A leucine on one strand of the target, a Zn-ribbon domain-containing OB-fold protein, lay within reach of both the first and third helices of a 74-residue minibinder. All structures and outcomes described here were predicted by a structural model, and although plausible, none was verified by experiment.

Target sequence: MMEFEVWWKIPFKHSAGLHATKFFQGLKEGKIFGVRCDRCGRVLVPPRAFCERCHVETKEWVEVSDEGVVETLTVTYMKFTGLPDPPYAIGVVRLDGADTGMLCFLGGVDLSDWRKIHETFKPGTRVKAVWKEEREGKITDIQYFEPVK

Starting binder sequence: GVMDRLDAAMDDFELYFEQFGDSEEMERMFNGLMDSAEDIIDQYENGESEEELRRALHQLMTMAVAFMQKAMNQ

In silico complex, binder last:
Amino acid sequence: MMEFEVWWKIPFKHSAGLHATKFFQGLKEGKIFGVRCDRCGRVLVPPRAFCERCHVETKEWVEVSDEGVVETLTVTYMKFTGLPDPPYAIGVVRLDGADTGMLCFLGGVDLSDWRKIHETFKPGTRVKAVWKEEREGKITDIQYFEPVK
Amino acid sequence: GVMDRLDAAMDDFELYFEQFGDSEEMERMFNGLMDSAEDIIDQYENGESEEELRRALHQLMTMAVAFMQKAMNQ
Repeated sequence: MMEFEVWWKIPFKHSAGLHATKFFQGLKEGKIFGVRCDRCGRVLVPPRAFCERCHVETKEWVEVSDEGVVETLTVTYMKFTGLPDPPYAIGVVRLDGADTGMLCFLGGVDLSDWRKIHETFKPGTRVKAVWKEEREGKITDIQYFEPVK
Repeated sequence: GVMDRLDAAMDDFELYFEQFGDSEEMERMFNGLMDSAEDIIDQYENGESEEELRRALHQLMTMAVAFMQKAMNQ
């Protein structure tokens, strides 16, 4: 079955534009929205026009927490021309109230020690969004997630 | 699994591209990410091991750092 490739290659960009607008407006207000699938009950964050599991349109907007748990961690020390100096840390964060994860920067701690980064952001670590003071309705309005406590 | 993580990452790349895809550099980086994701899908369909798929996904995420950092510094 090629359903996986067909699912993400169809016109999600068009549907994402409609759902993305609500999501981005939420970010401007310091809120994170997902959508609930009325067939399986999963709350999808970031919101998607269709539930990939049930193949139905999603219509119910749900505000989720800006706190959650780290599911994965990726750290790189690569230098990228024209960007701030490494290291960089990103991870998948599953927000409280959501049933999917969102790819985010991880920060708020000293990133110079590889061992400490992996200890700090091990799977299950609780994290909270650090918002820009002046939000623009952009995914970058969340600067990074940092450990709670 | 790996393929669920890949699917989720591609959705996130599309959100970044929606907001920051107006530059030639962002478009090039996005296309590179999606090409790499397609290679992972091909590996999965060809029966590649979970360990190899996980390694490929890690490399994709490393590329994603540059893409996301570029958006953050616009």

That leucine was target L103. Binder helix 1 ran from the target's charged R48 and E52 to its hydrophobic F23, F24 and I139, while helix 3 lay across the target strands bearing T74, Y88, I90 and F105. Each variant was compared with the baseline, the best design up to that point.

The swap M72S, near the end of helix 3, ranked far worse than the starting design. The methionine had rested against target F105, T140 and Q143, and with serine the binder could not be placed reliably. A short polar side chain probably left this patch uncovered.

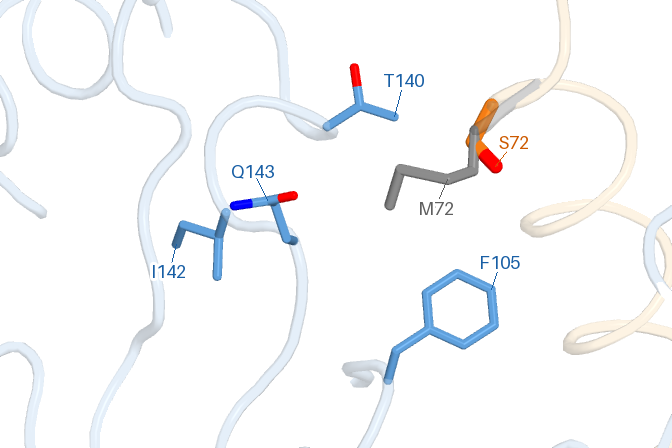
M72S laid onto the earlier pose, with the old side chain in gray, the new one in orange and target F105, T140, I142 and Q143 in blue. Here and below, any dashes link polar atoms that lie close in one sampled model; the text goes by what most predictions agree on, which may be fewer bonds.

L15N, in helix 1, ranked far worse. Leucine had nestled among target F23, F24, P46 and I139, and the variant had no dependable binding pose. Asparagine is similar in size, but its amide would likely lack hydrogen-bond partners among those hydrophobic side chains.

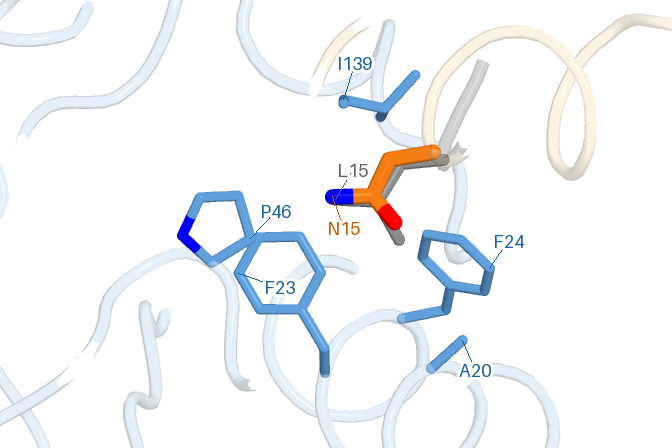
L15N laid onto the earlier pose, near target F23, F24, P46 and I139.

With Q19E/Q69R, the design ranked far below the baseline. Binder Q19 had hydrogen-bonded to the backbone of target G137 and I139, while binder Q69 had lain against target L83, Y88 and F105. The variant's placement was uncertain. Glutamate lacks glutamine's donor group and arginine brings charge to a largely nonpolar surface, so either swap could have been responsible.

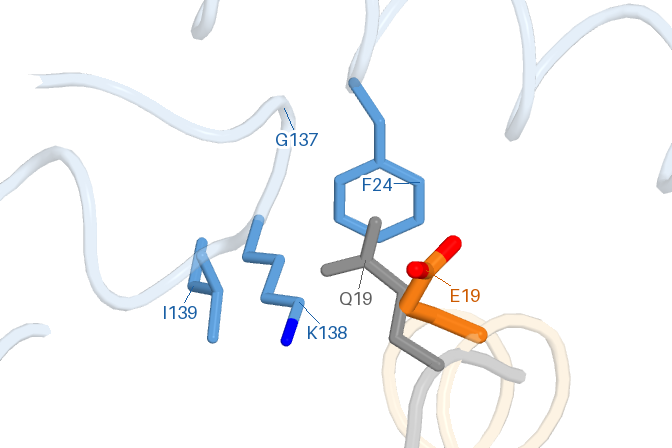
Q19E with target F24, G137, K138 and I139.

The variant I41M/M72G ranked worse. In helix 2, position 41 lost its contact with target W8. Glycine 72 only grazed target K138 and T140, and the binder shifted, losing the hydrogen bond from its Q19 to target I139. The decline was consistent with a need for methionine at 72, although the two swaps were not separated.

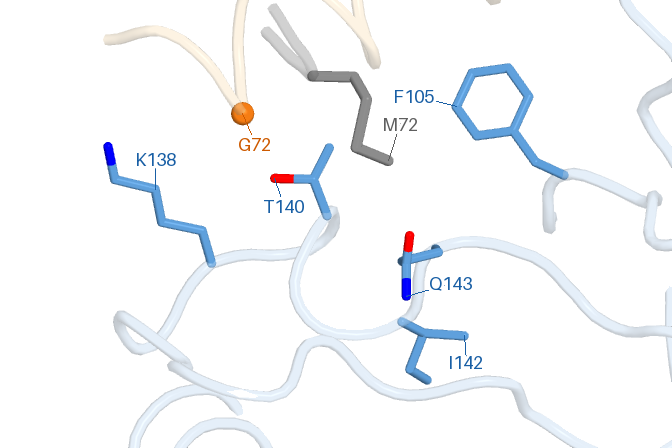
M72G with target F105, K138, T140 and Q143.

A66T, in helix 3, ranked far worse. Both alanine and threonine touched target F80, so the contacts alone did not explain the drop. Threonine's beta-branched shape may have fitted poorly at this point in the helix.

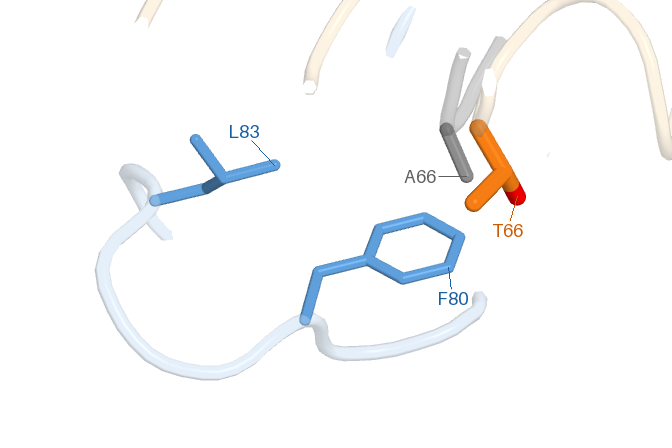
A66T beside target F80 and L83.

Together, A8L/A71L ranked much worse than the baseline. Both alanines had made only marginal contact. Leucine 8 reached target R48 and T100, and its backbone hydrogen-bonded to that arginine, whereas leucine 71 remained peripheral. The binder moved, gaining some contacts but separating its R5 from target T72 and its L15 from target I139. The added bulk may have displaced it from a more favorable position.

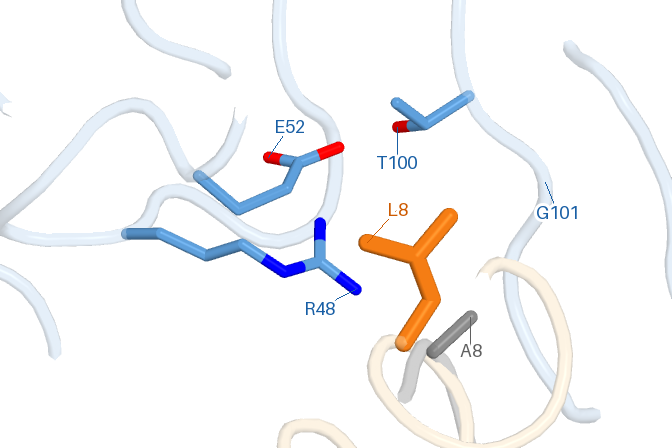
A8L with target R48, E52, T100 and G101.

E27Q, in helix 2, ranked far better and became the baseline. Neither side chain contacted the target consistently, and binder L15, K70 and N73 each lost some contact, so the interface offered no direct explanation. Removing a negative charge from this acidic binder may have eased repulsion within it.

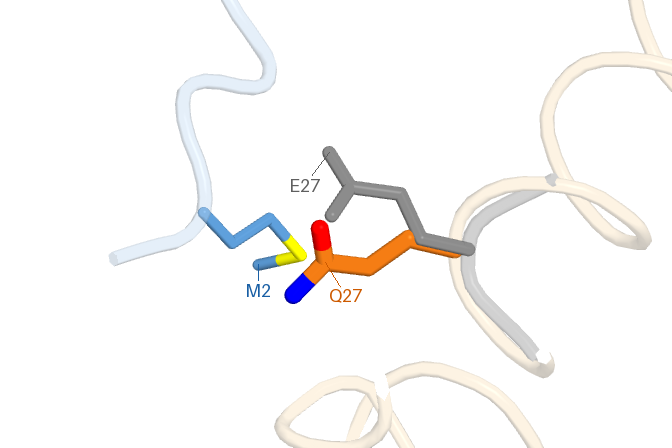
E27Q with target M2.

On the E27Q background, F20A ranked far worse. The helix 1 phenylalanine had leaned on target K138 and T140, and without its ring the model found no convincing arrangement of the complex. Alanine was presumably too small to reach that surface.

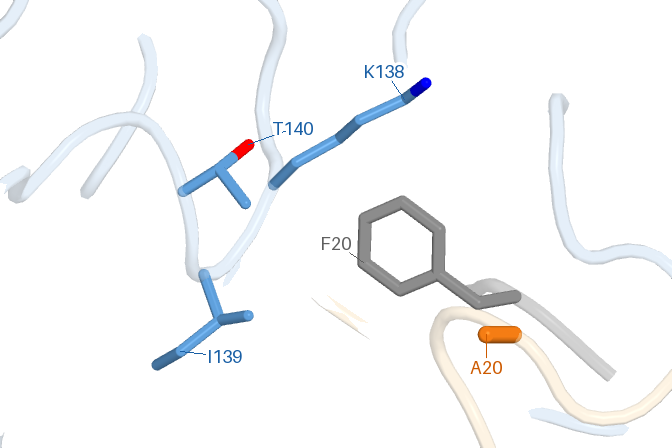
F20A near target K138, I139 and T140.

Next came Y16V/T62E, which ranked far worse. Binder Y16 had touched target I139, and binder T62 had met target T76 and M78. The variant could not be positioned with confidence. Loss of the aromatic ring, a new charge against the target's strand, or both may have been the cause.

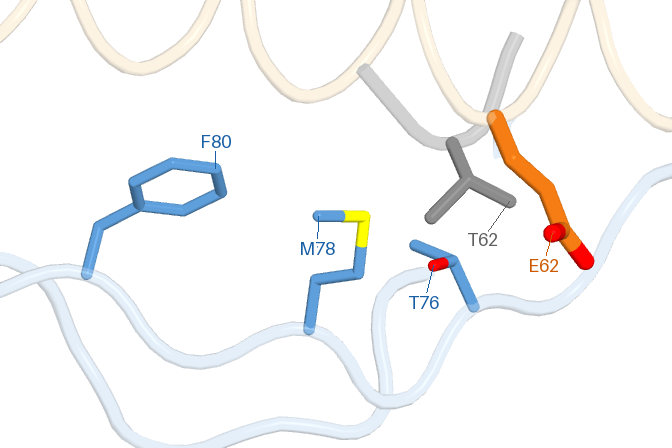
T62E with target T76, M78 and F80.

The pair E18Y/A66P ranked better, and both swaps were carried forward. Tyrosine 18 kept glutamate's contact with target F24 and extended to target G17, plausibly because a flat ring can lie close over a glycine. Proline 66 met target F80 as alanine had, and was tolerated despite its tendency to bend helices. Elsewhere, binder F13, L15 and H58 gained contacts with target L103, I139 and T74, respectively, while binder Q69 left target F105. Neither swap could be credited alone.

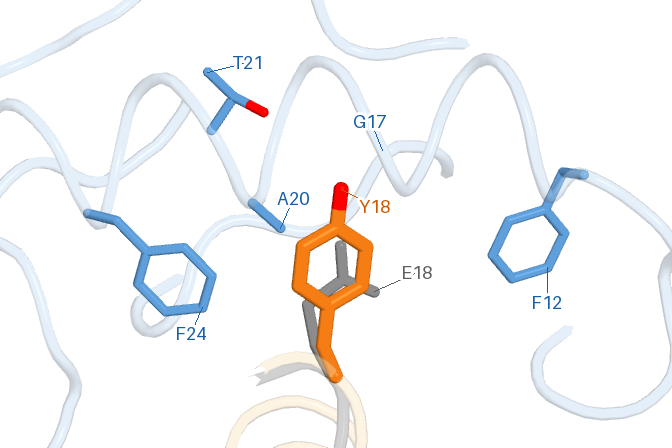
E18Y with target G17, A20, T21 and F24.

D12T, in helix 1, ranked better and joined the baseline. Threonine, like aspartate, lay against target L103 and hydrogen-bonded to its backbone. A neutral hydroxyl with an adjacent methyl group probably suited this hydrophobic setting better than a carboxylate. Nearby contacts also adjusted, with binder A8 reaching target V92 and binder D11 reaching target P46.

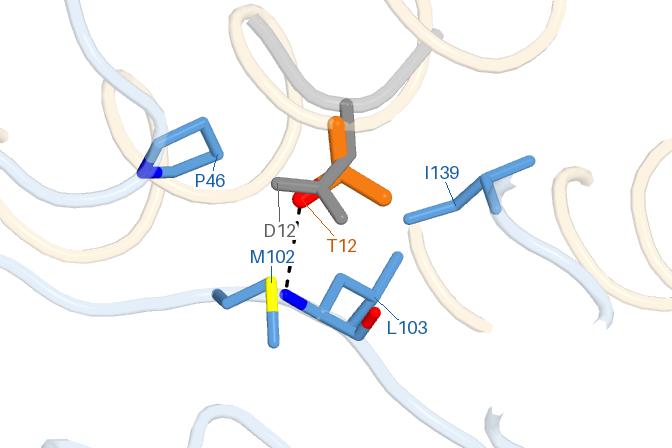
D12T with target P46, M102, L103 and I139.

Two swaps in helix 3, A64V/Q69V, ranked far worse. Valine 64 made fuller contact with target L103 than alanine had. Valine 69 kept target L83 and Y88 but exchanged P84 for F105. Meanwhile, binder F13 parted from target L103, and binder H58 lost its hydrogen bond to the backbone of target L73. Two beta-branched residues may have strained the helix or altered its seating.

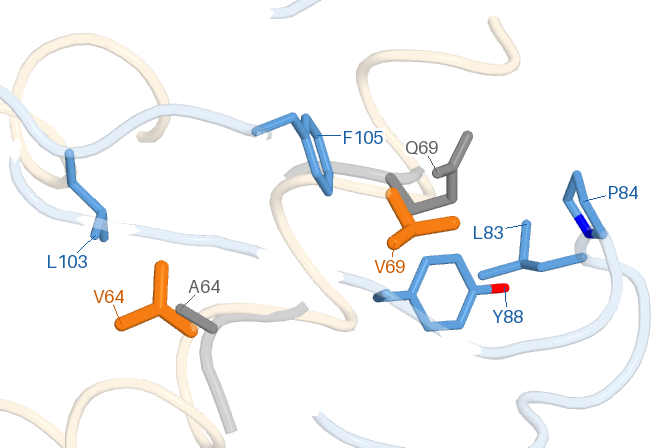
A64V/Q69V with target L83, P84, Y88, L103 and F105.

The charge reversal R5E left the ranking about unchanged and was not kept. Arginine, early in helix 1, had formed a salt bridge with target E71. Glutamate put a like charge there but still touched target T72 and V92, suggesting that the salt bridge contributed little, as is common for exposed ion pairs.

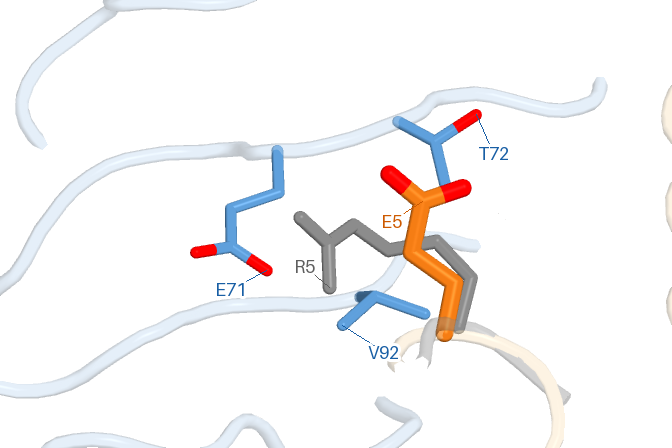
R5E near target E71, T72 and V92.

H58M/M61S ranked about level with the baseline, which was retained. Methionine 58 gave up histidine's hydrogen bonds to target L73 and T74. Serine 61 touched only target T74, where methionine had also reached T72, I90, G91 and L103. The contacts did not explain why so much could be lost so cheaply, though this stretch of helix 3 may simply have been tolerant.

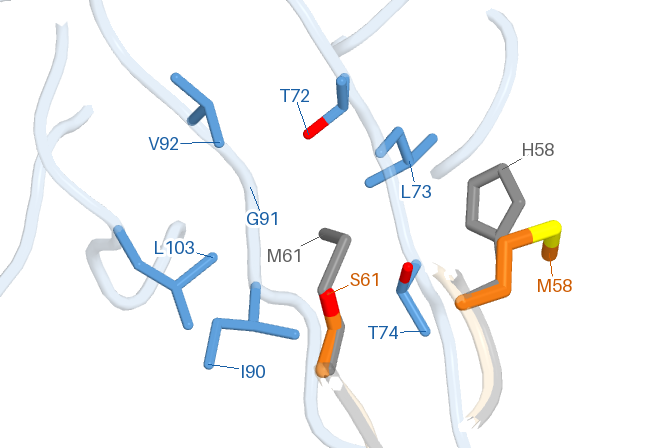
H58M/M61S with target T72, L73, T74, I90 and L103.

For V65K, in helix 3, the ranking was far worse. Valine had sat among target F80, Y88, I90 and F105. Lysine touched target T76, Y88 and I90 but neither phenylalanine, and its charge was probably costly in so hydrophobic a cluster.

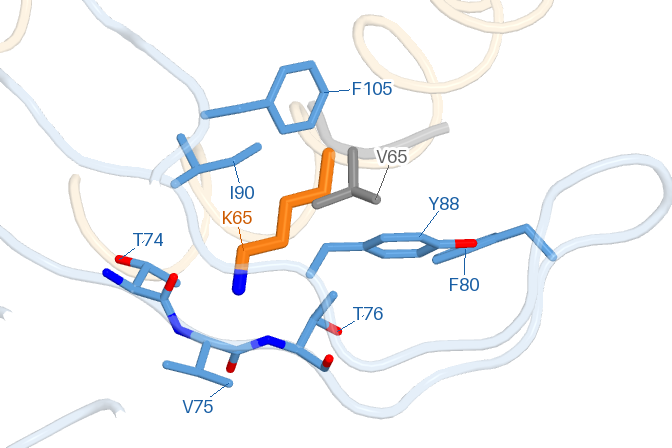
V65K among target T76, F80, Y88, I90 and F105.

F13I, in helix 1, ranked about the same and was not adopted. Isoleucine preserved phenylalanine's contact with target L103, suggesting that an aromatic ring was unnecessary there. Binder A9 also reached that leucine, while binder H58 lost its hydrogen bonds to the target.

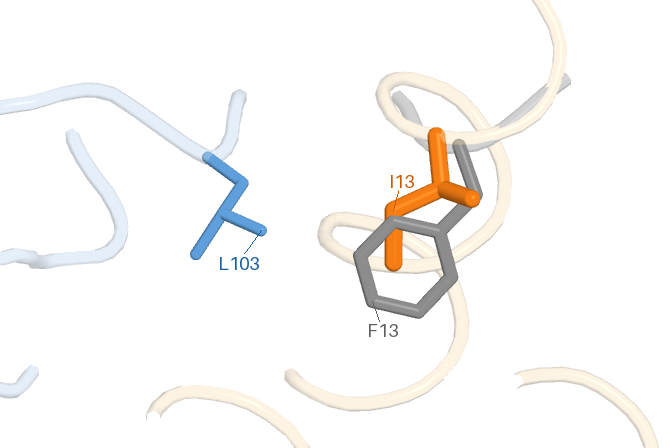
F13I beside target L103.

The best design overall carried D12T/E18Y/E27Q/A66P. It ranked far better than the start, and its interface was predicted with confidence.

Final binder sequence: GVMDRLDAAMDTFELYFYQFGDSEEMQRMFNGLMDSAEDIIDQYENGESEEELRRALHQLMTMAVPFMQKAMNQ

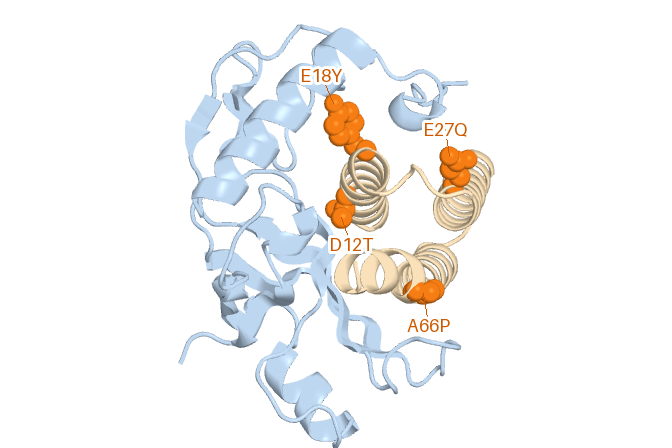
The final complex, with the target in pale blue, the binder in pale orange and the side chains of D12T/E18Y/E27Q/A66P as orange spheres.

Against this target, the predictions favored a binder that covered the hydrophobic surfaces around target L103 with two helices. On helix 1, they favored leucine at 15 against target F23, F24 and P46, a large aromatic residue at 20 beside target T140, and a neutral hydrogen-bonding threonine at 12 facing the backbone of target L103. On helix 3, they favored a compact nonpolar residue at 65 and a long one, methionine, at 72 near target F105. Glutamine was preferred to glutamate at binder position 27, off the interface. Support for binder Y16, Y18, Q19, T62, P66 and Q69 came only from paired swaps, while positions 5, 13, 58 and 61 tolerated the changes tried. The predictions disfavored polar or charged residues at 15 and 65, small ones at 20 and 72, threonine at 66, and added bulk at 8 and 71 together.